Researcher: The target is a bacterial SLH domain-containing protein, possibly just one domain of it: MNEERDRFLTEYMGWCWHDYDPDKPLNTYSLEAYVCKKCKGFILGNNDFSVEEDFGKLFVWAEEQDYLTELVRGFEGKDFTDSAQGSLYRNEFADALYEFLKSRNT

The starting binder is a nanobody: EVQLVESGGGLVQPGGSLRLSCAASGRTFNIIIMAWYRQAPGKGRELVAGISNDPKTLYADSVKGRFTISRDNAKNTLYLQMNSLRPEDTAVYYCVALQIDESVEEPTEGSAIEYWGQGTLVTVSS

Where is the site?

Modeller: It takes in the target's strand residues Val35 and Lys40 to Ile43, loop residues including His18, Lys24 to Leu31 and Leu44 to Asn47, and helical residues Glu52 to Asp54 and Lys57. Numbering is sequential along each chain and follows no antibody scheme. Every structure and binding outcome here is computed, not measured. Each candidate is compared with the parent, the best design so far. At first that is the starting nanobody, which the model cannot place reliably on the target.

Researcher: What happens with V96E, L98E, T108I and A112H, all in the binder's CDR3?

Modeller: The candidate underperforms in silico. Two hydrophobic side chains become acidic, a threonine loses its hydroxyl, and a small alanine gives way to a ring. Neither design has a dependable pose, so contacts cannot explain the result.

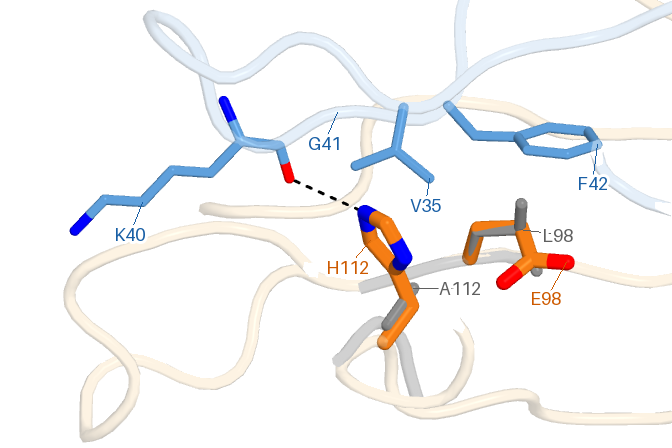
L98E and A112H near target Val35, Lys40 and Phe42, with the old binder laid onto the new pose, old side chains gray, new ones orange and target residues blue. Dashes in these pictures mark polar contacts in a single prediction; the text goes by what most predictions agree on, which may be fewer bonds.

Researcher: And I32V, G50I, K56Y and T108M, spread over all three CDRs?

Modeller: That combination is expected to be a weaker binder. In CDR2 it replaces a flexible glycine and removes a positive charge, but the placement remains uncertain and no single edit can be blamed.

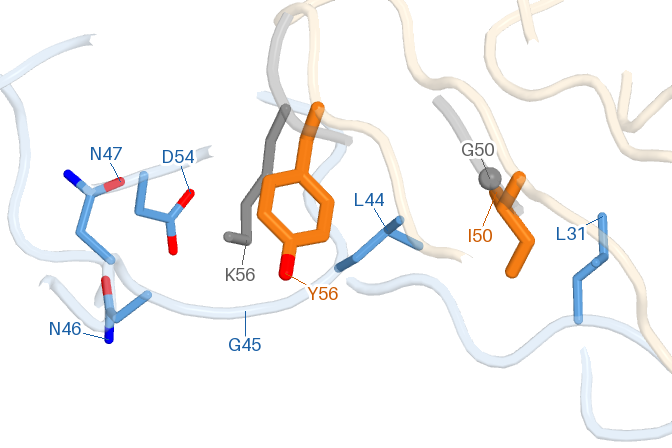
K56Y and G50I with target Leu31, Leu44 and Asp54.

Researcher: What about E109Y alone, in CDR3?

Modeller: Predicted binding is essentially unchanged. Trading a carboxylate for an aromatic ring does not settle the binder into a pose, and the edit is not kept.

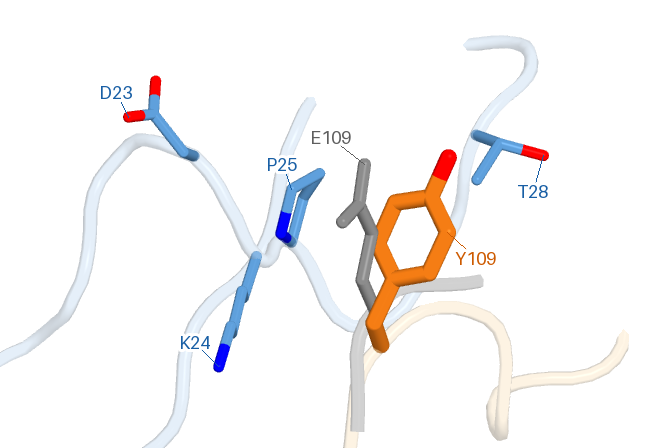
E109Y beside target Asp23, Lys24 and Pro25.

Researcher: How does A112L fare in the same loop?

Modeller: It is less likely to bind, by the model. Extra bulk may be unwelcome at binder position 112, although there are no trustworthy contacts to show why.

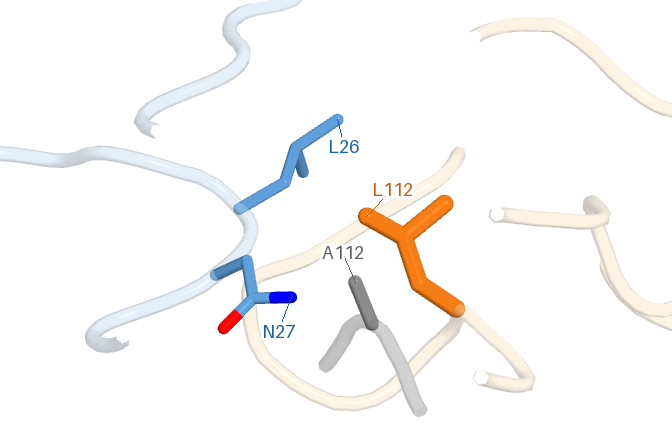
A112L with target Leu26 and Asn27.

Researcher: And E109W?

Modeller: It is predicted to diminish binding. Tyrosine is neutral here, so the larger indole may be harder to accommodate, but the geometry is too uncertain to confirm that.

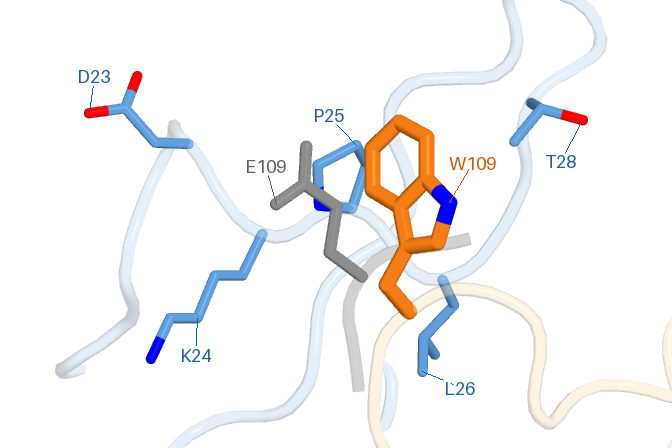
E109W near target Lys24, Pro25 and Leu26.

Researcher: What of D54N in CDR2, with T108W, G110A and A112M in CDR3?

Modeller: This candidate underperforms in silico, again without a settled pose. It removes a charge and enlarges three CDR3 residues. Every enlargement of binder Ala112 so far accompanies a decline, though only A112L isolates that position.

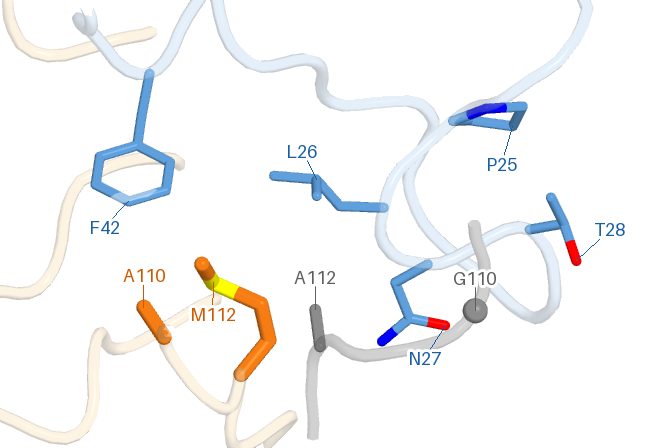
A112M and G110A with target Leu26, Asn27 and Phe42.

Researcher: What does K56L do by itself in CDR2?

Modeller: The result is expected to be a weaker binder. Leucine keeps hydrocarbon character but lacks lysine's charge and reach, so either may matter. No reliable contacts are available, and the starting design remains the parent.

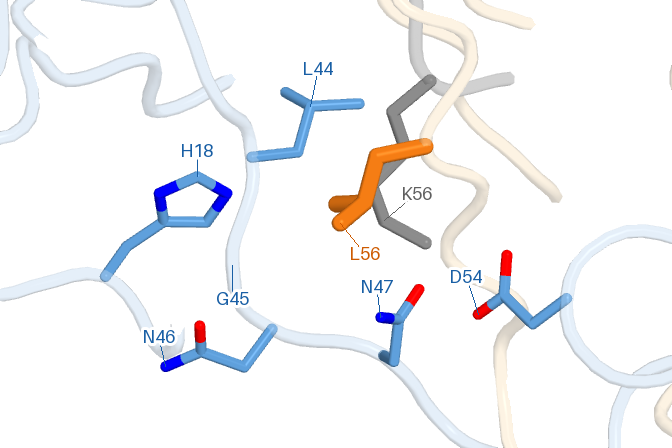
K56L near target Leu44, Gly45 and Asp54.

Researcher: How about L98Q with G110D, both in CDR3?

Modeller: The pair outperforms the parent in silico and is carried forward. There is now a credible pose, in which binder Gln98 hydrogen-bonds to target Thr28 and Ser30, and binder Asp110 to target Asn27. Polar groups plausibly suit this loop of hydroxyls and amides, but the two edits cannot be credited separately.

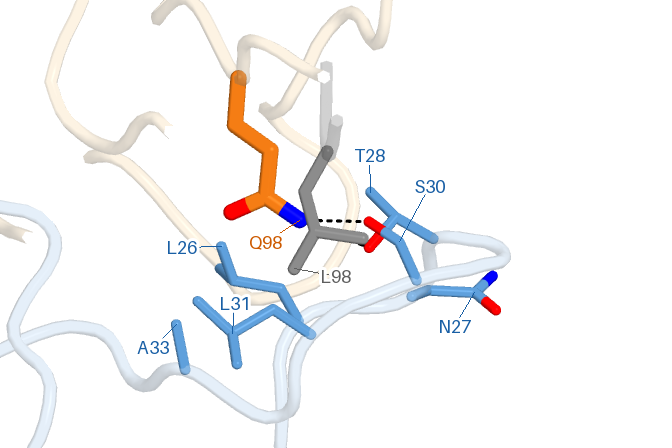
L98Q with target Asn27, Thr28 and Ser30.

Researcher: And S111R, next along that loop?

Modeller: It is far less likely to bind, by the model. Binder Ser111 only grazes target Phe42, yet with arginine the pose becomes unreliable. A long, charged side chain may crowd the interface or reshape CDR3, so light contact need not mean spare room.

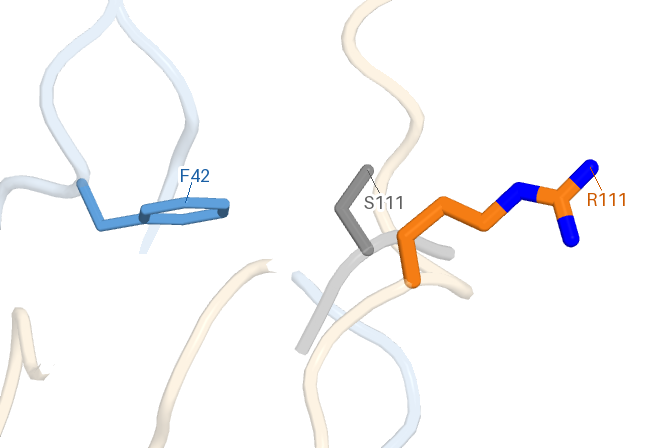
S111R beside target Phe42.

Researcher: What happens with I51M and L58Y in CDR2?

Modeller: They are predicted to diminish binding sharply. In the parent, binder Leu58 rests against target Leu44, which binder Ile51 just brushes. The candidate has no dependable placement. Tyrosine may fit that aliphatic contact poorly, though the methionine could also contribute.

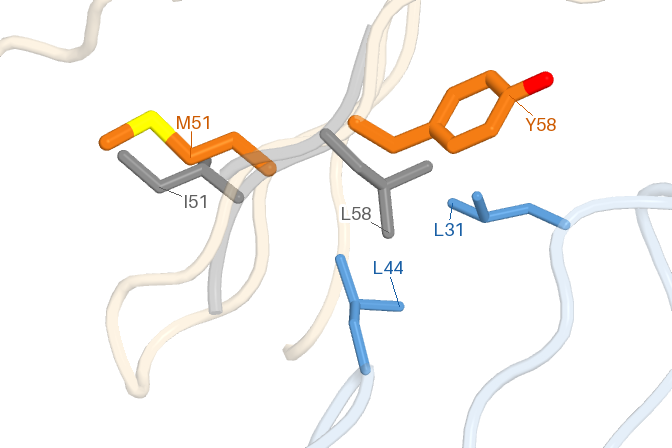
L58Y and I51M with target Leu31 and Leu44.

Researcher: And L58H together with D110T?

Modeller: That candidate is expected to be a much weaker binder, and its pose is unresolved. It alters both the leucine lying on target Leu44 and the aspartate bonded to target Asn27. Histidine is a more polar partner for a hydrophobic patch, but either edit could be responsible.

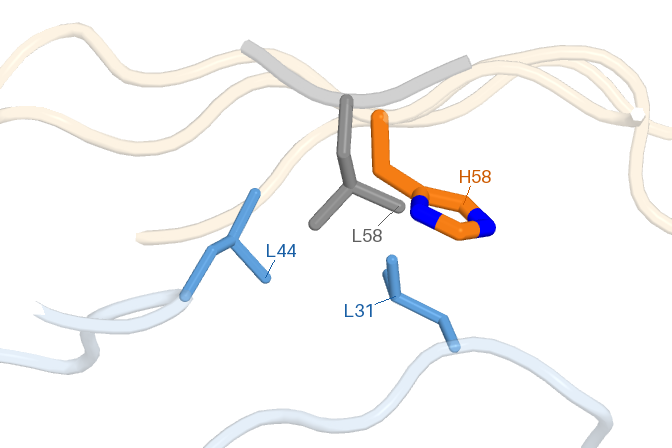
L58H near target Leu31 and Leu44.

Researcher: What about I33V in CDR1, S52D in CDR2, and D110F and E114D in CDR3?

Modeller: The set underperforms badly in silico. In the parent, binder Ile33 lies against target Phe42 and Leu44, and binder Ser52 against that same leucine. Binder Asp110 hydrogen-bonds to target Asn27, and binder Glu114 to target Thr28 and Ser30. No clear pose survives the edits. Shorter side chains, a charge beside a leucine and a lost polar group are all possible causes.

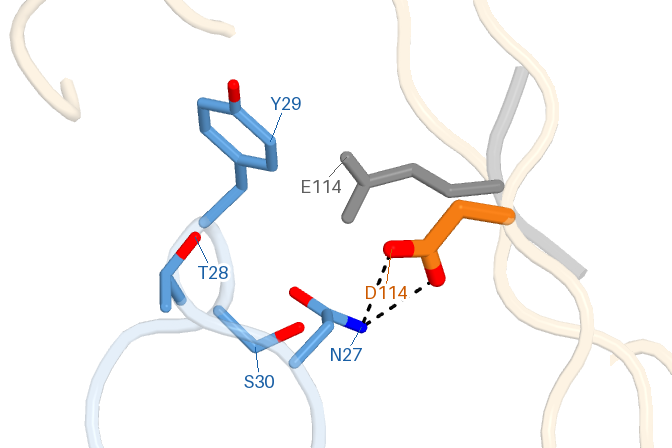
E114D with target Thr28, Tyr29 and Ser30.

Researcher: How does I32Q fare in CDR1?

Modeller: It is predicted to boost binding greatly, and joins L98Q and G110D in the parent. Binder Ile32 simply packs against target Phe42. Glutamine keeps that packing and adds a hydrogen bond to the phenylalanine's backbone. The likely lesson is that a strand offers polar main-chain atoms even where its side chain is hydrophobic, and glutamine can use both.

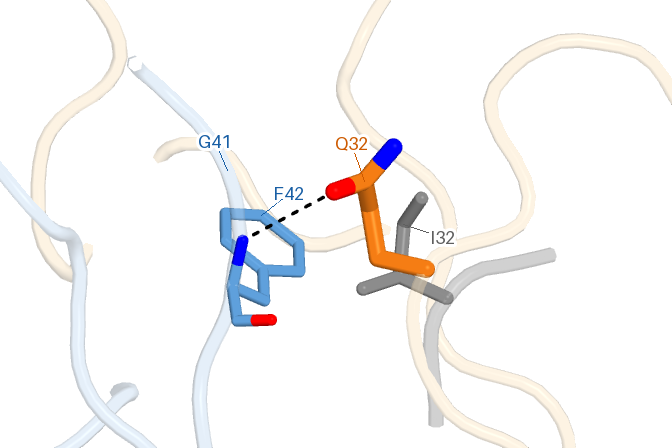
I32Q beside target Gly41 and Phe42.

Researcher: What of Y59P in CDR2 with E114R?

Modeller: The candidate is about as likely to bind, by the model, so the parent stays. Proline lies against target Glu53 as tyrosine does. Binder Arg114 gives up glutamate's hydrogen bonds to target Thr28 and Ser30 and leans on target Tyr29.

Elsewhere, binder Tyr37 switches its hydrogen bond from the backbone of target Leu31 to that of Tyr29. Binder Glu109 and Asp110 lose their bonds to target Asn27, while binder Lys56 and Glu109 gain packing on target Asn46 and Leu26, respectively. The gains and losses may cancel.

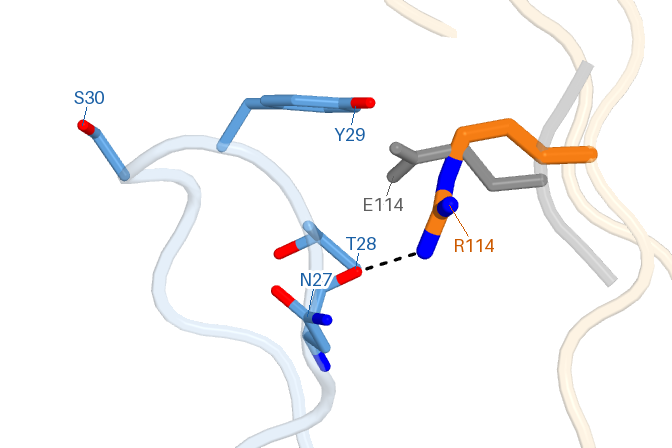
E114R near target Thr28, Tyr29 and Ser30.

Researcher: And I51L, K56T, T57N and L58F, all in CDR2?

Modeller: A much weaker binder is expected. Binder Thr56 still meets target Leu44 but lacks lysine's salt bridge to target Asp54 and its packing on Gly45. Binder Phe58 only skims target Leu44, and binder Ile33 loses its packing there. The faint contacts of binder positions 51 and 57 also go. Binder Asp54 gains contact with target His18, apparently too little to offset the lost charge pair and looser hydrophobic cluster.

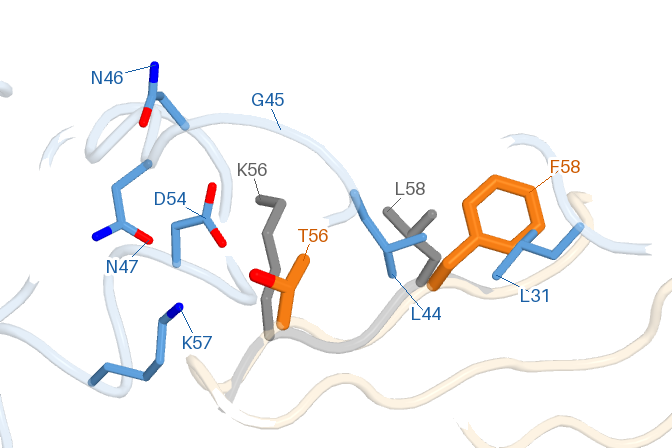
K56T and L58F with target Leu44, Gly45 and Asp54.

Researcher: What happens with P107G and D110E in CDR3?

Modeller: They leave the nanobody far less likely to bind, by the model. Binder Pro107 lightly touches target Val35, Lys40 and Phe42, and binder Asp110 bonds to target Asn27, whereas the candidate cannot be placed reliably. Glycine may loosen the loop, or the longer glutamate may fit poorly.

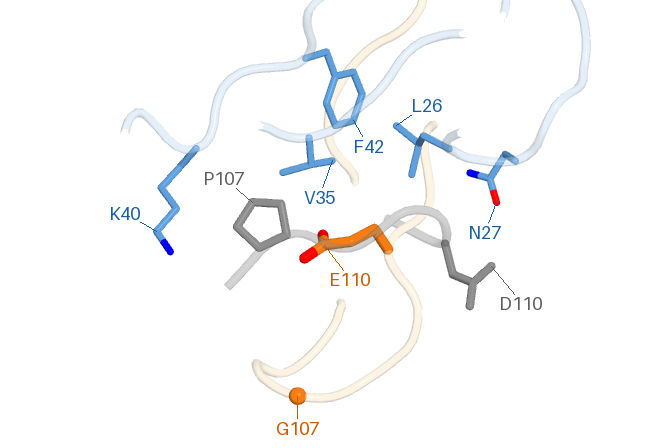
D110E and P107G with target Asn27, Val35, Lys40 and Phe42.

Researcher: And P107R alone?

Modeller: It underperforms in silico. Arginine replaces proline's glancing contacts with a hydrogen bond to the backbone of target Lys40, and binder Glu109 gains packing on target Leu26. However, binder Glu106 loses its salt bridge to target Lys40. Proline may hold the loop in a useful shape, which would fit both replacements at this position.

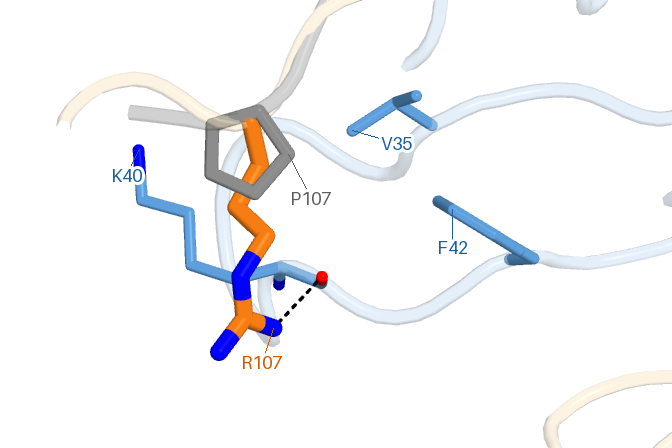
P107R near target Val35, Lys40 and Phe42.

Researcher: How about I51L with A112G?

Modeller: Predicted binding holds level, and neither edit is kept. Binder position 51 brushes target Leu44 either way. Binder Ala112 packs against target Leu26 and Phe42, while glycine only just reaches Phe42. New packing by binder Glu106 and Pro107 on target Lys40 may compensate. This also suggests I51L is not the main problem in the earlier CDR2 set.

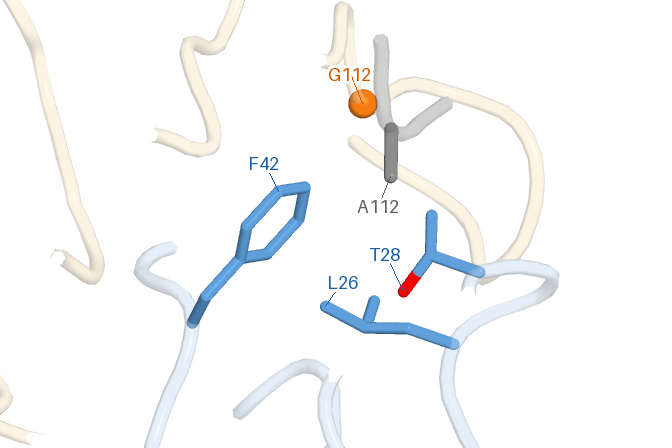
A112G with target Leu26, Thr28 and Phe42.

Researcher: What about A35P in CDR1, together with Y59R, Q98L and A112S?

Modeller: This candidate is expected to be a stronger binder and becomes the parent. Binder Arg59 keeps tyrosine's packing on target Glu53 and adds a salt bridge. Binder Leu98 trades hydrogen bonds to target Thr28 and Ser30 for packing on Thr28. Binder Ser112 keeps alanine's contact with target Phe42 but not Leu26, and binder position 35 grazes target Leu31 as before.

In the binder's framework, Tyr37 moves its hydrogen bond from the backbone of target Leu31 to that of Tyr29. Binder Arg45 also packs on that tyrosine and bonds to it through its own backbone. Binder Asp110 loses its bond to target Asn27, and binder Glu114 its packing on target Thr28. The new charge pair is an appealing explanation, but no edit is isolated.

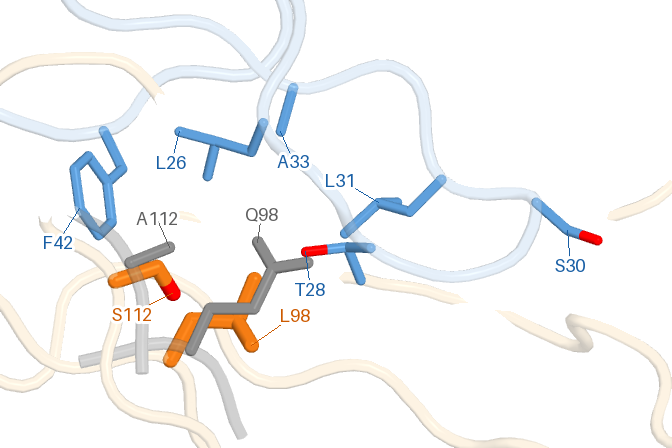
Q98L and A112S with target Leu26, Thr28, Ser30 and Phe42.

Researcher: Which design ranks highest overall?

Modeller: That one, which far outperforms the start in silico and has a confidently predicted interface. It carries I32Q, A35P, Y59R, G110D and A112S, with position 98 back to leucine: EVQLVESGGGLVQPGGSLRLSCAASGRTFNIQIMPWYRQAPGKGRELVAGISNDPKTLRADSVKGRFTISRDNAKNTLYLQMNSLRPEDTAVYYCVALQIDESVEEPTEDSSIEYWGQGTLVTVSS

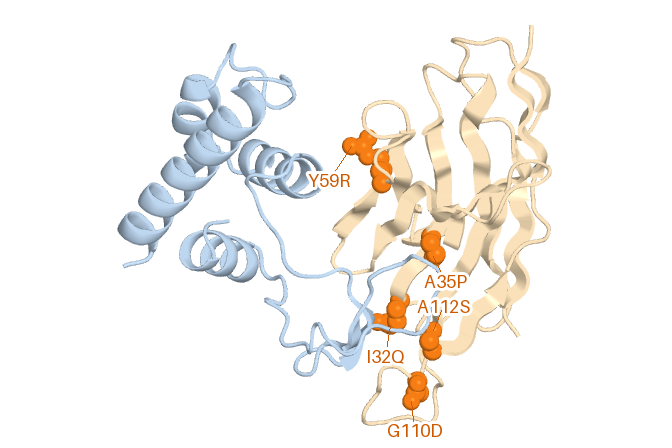
The whole final complex, with the target pale blue, the binder pale orange and side chains that differ from the start as orange spheres.

Researcher: So what does this target want from a binder?

Modeller: The predictions favor covering target Phe42 and Leu44 with mainly aliphatic or small side chains, namely binder Ile33, Ser52, Leu58 and Ile100, plus a small residue at 112. Glutamine at binder position 32 has the clearest individual support, combining packing with a bond to the target's backbone.

Around that patch, they favor complementary charges: binder Lys56 with target Asp54, binder Arg59 with target Glu53, and binder Glu106 with target Lys40. Binder Tyr37, Arg45, Leu47 and Leu98 cover the target loop from Thr28 to Leu31. Hydrogen bonds to that loop appear negotiable, since the best design does without those from binder positions 98 and 110.

The predictions argue against arginine at binder positions 107 and 111, bulk at 112, and removing the lysine at 56. They also disfavor aromatic rings at 58, though that evidence comes only from combined edits.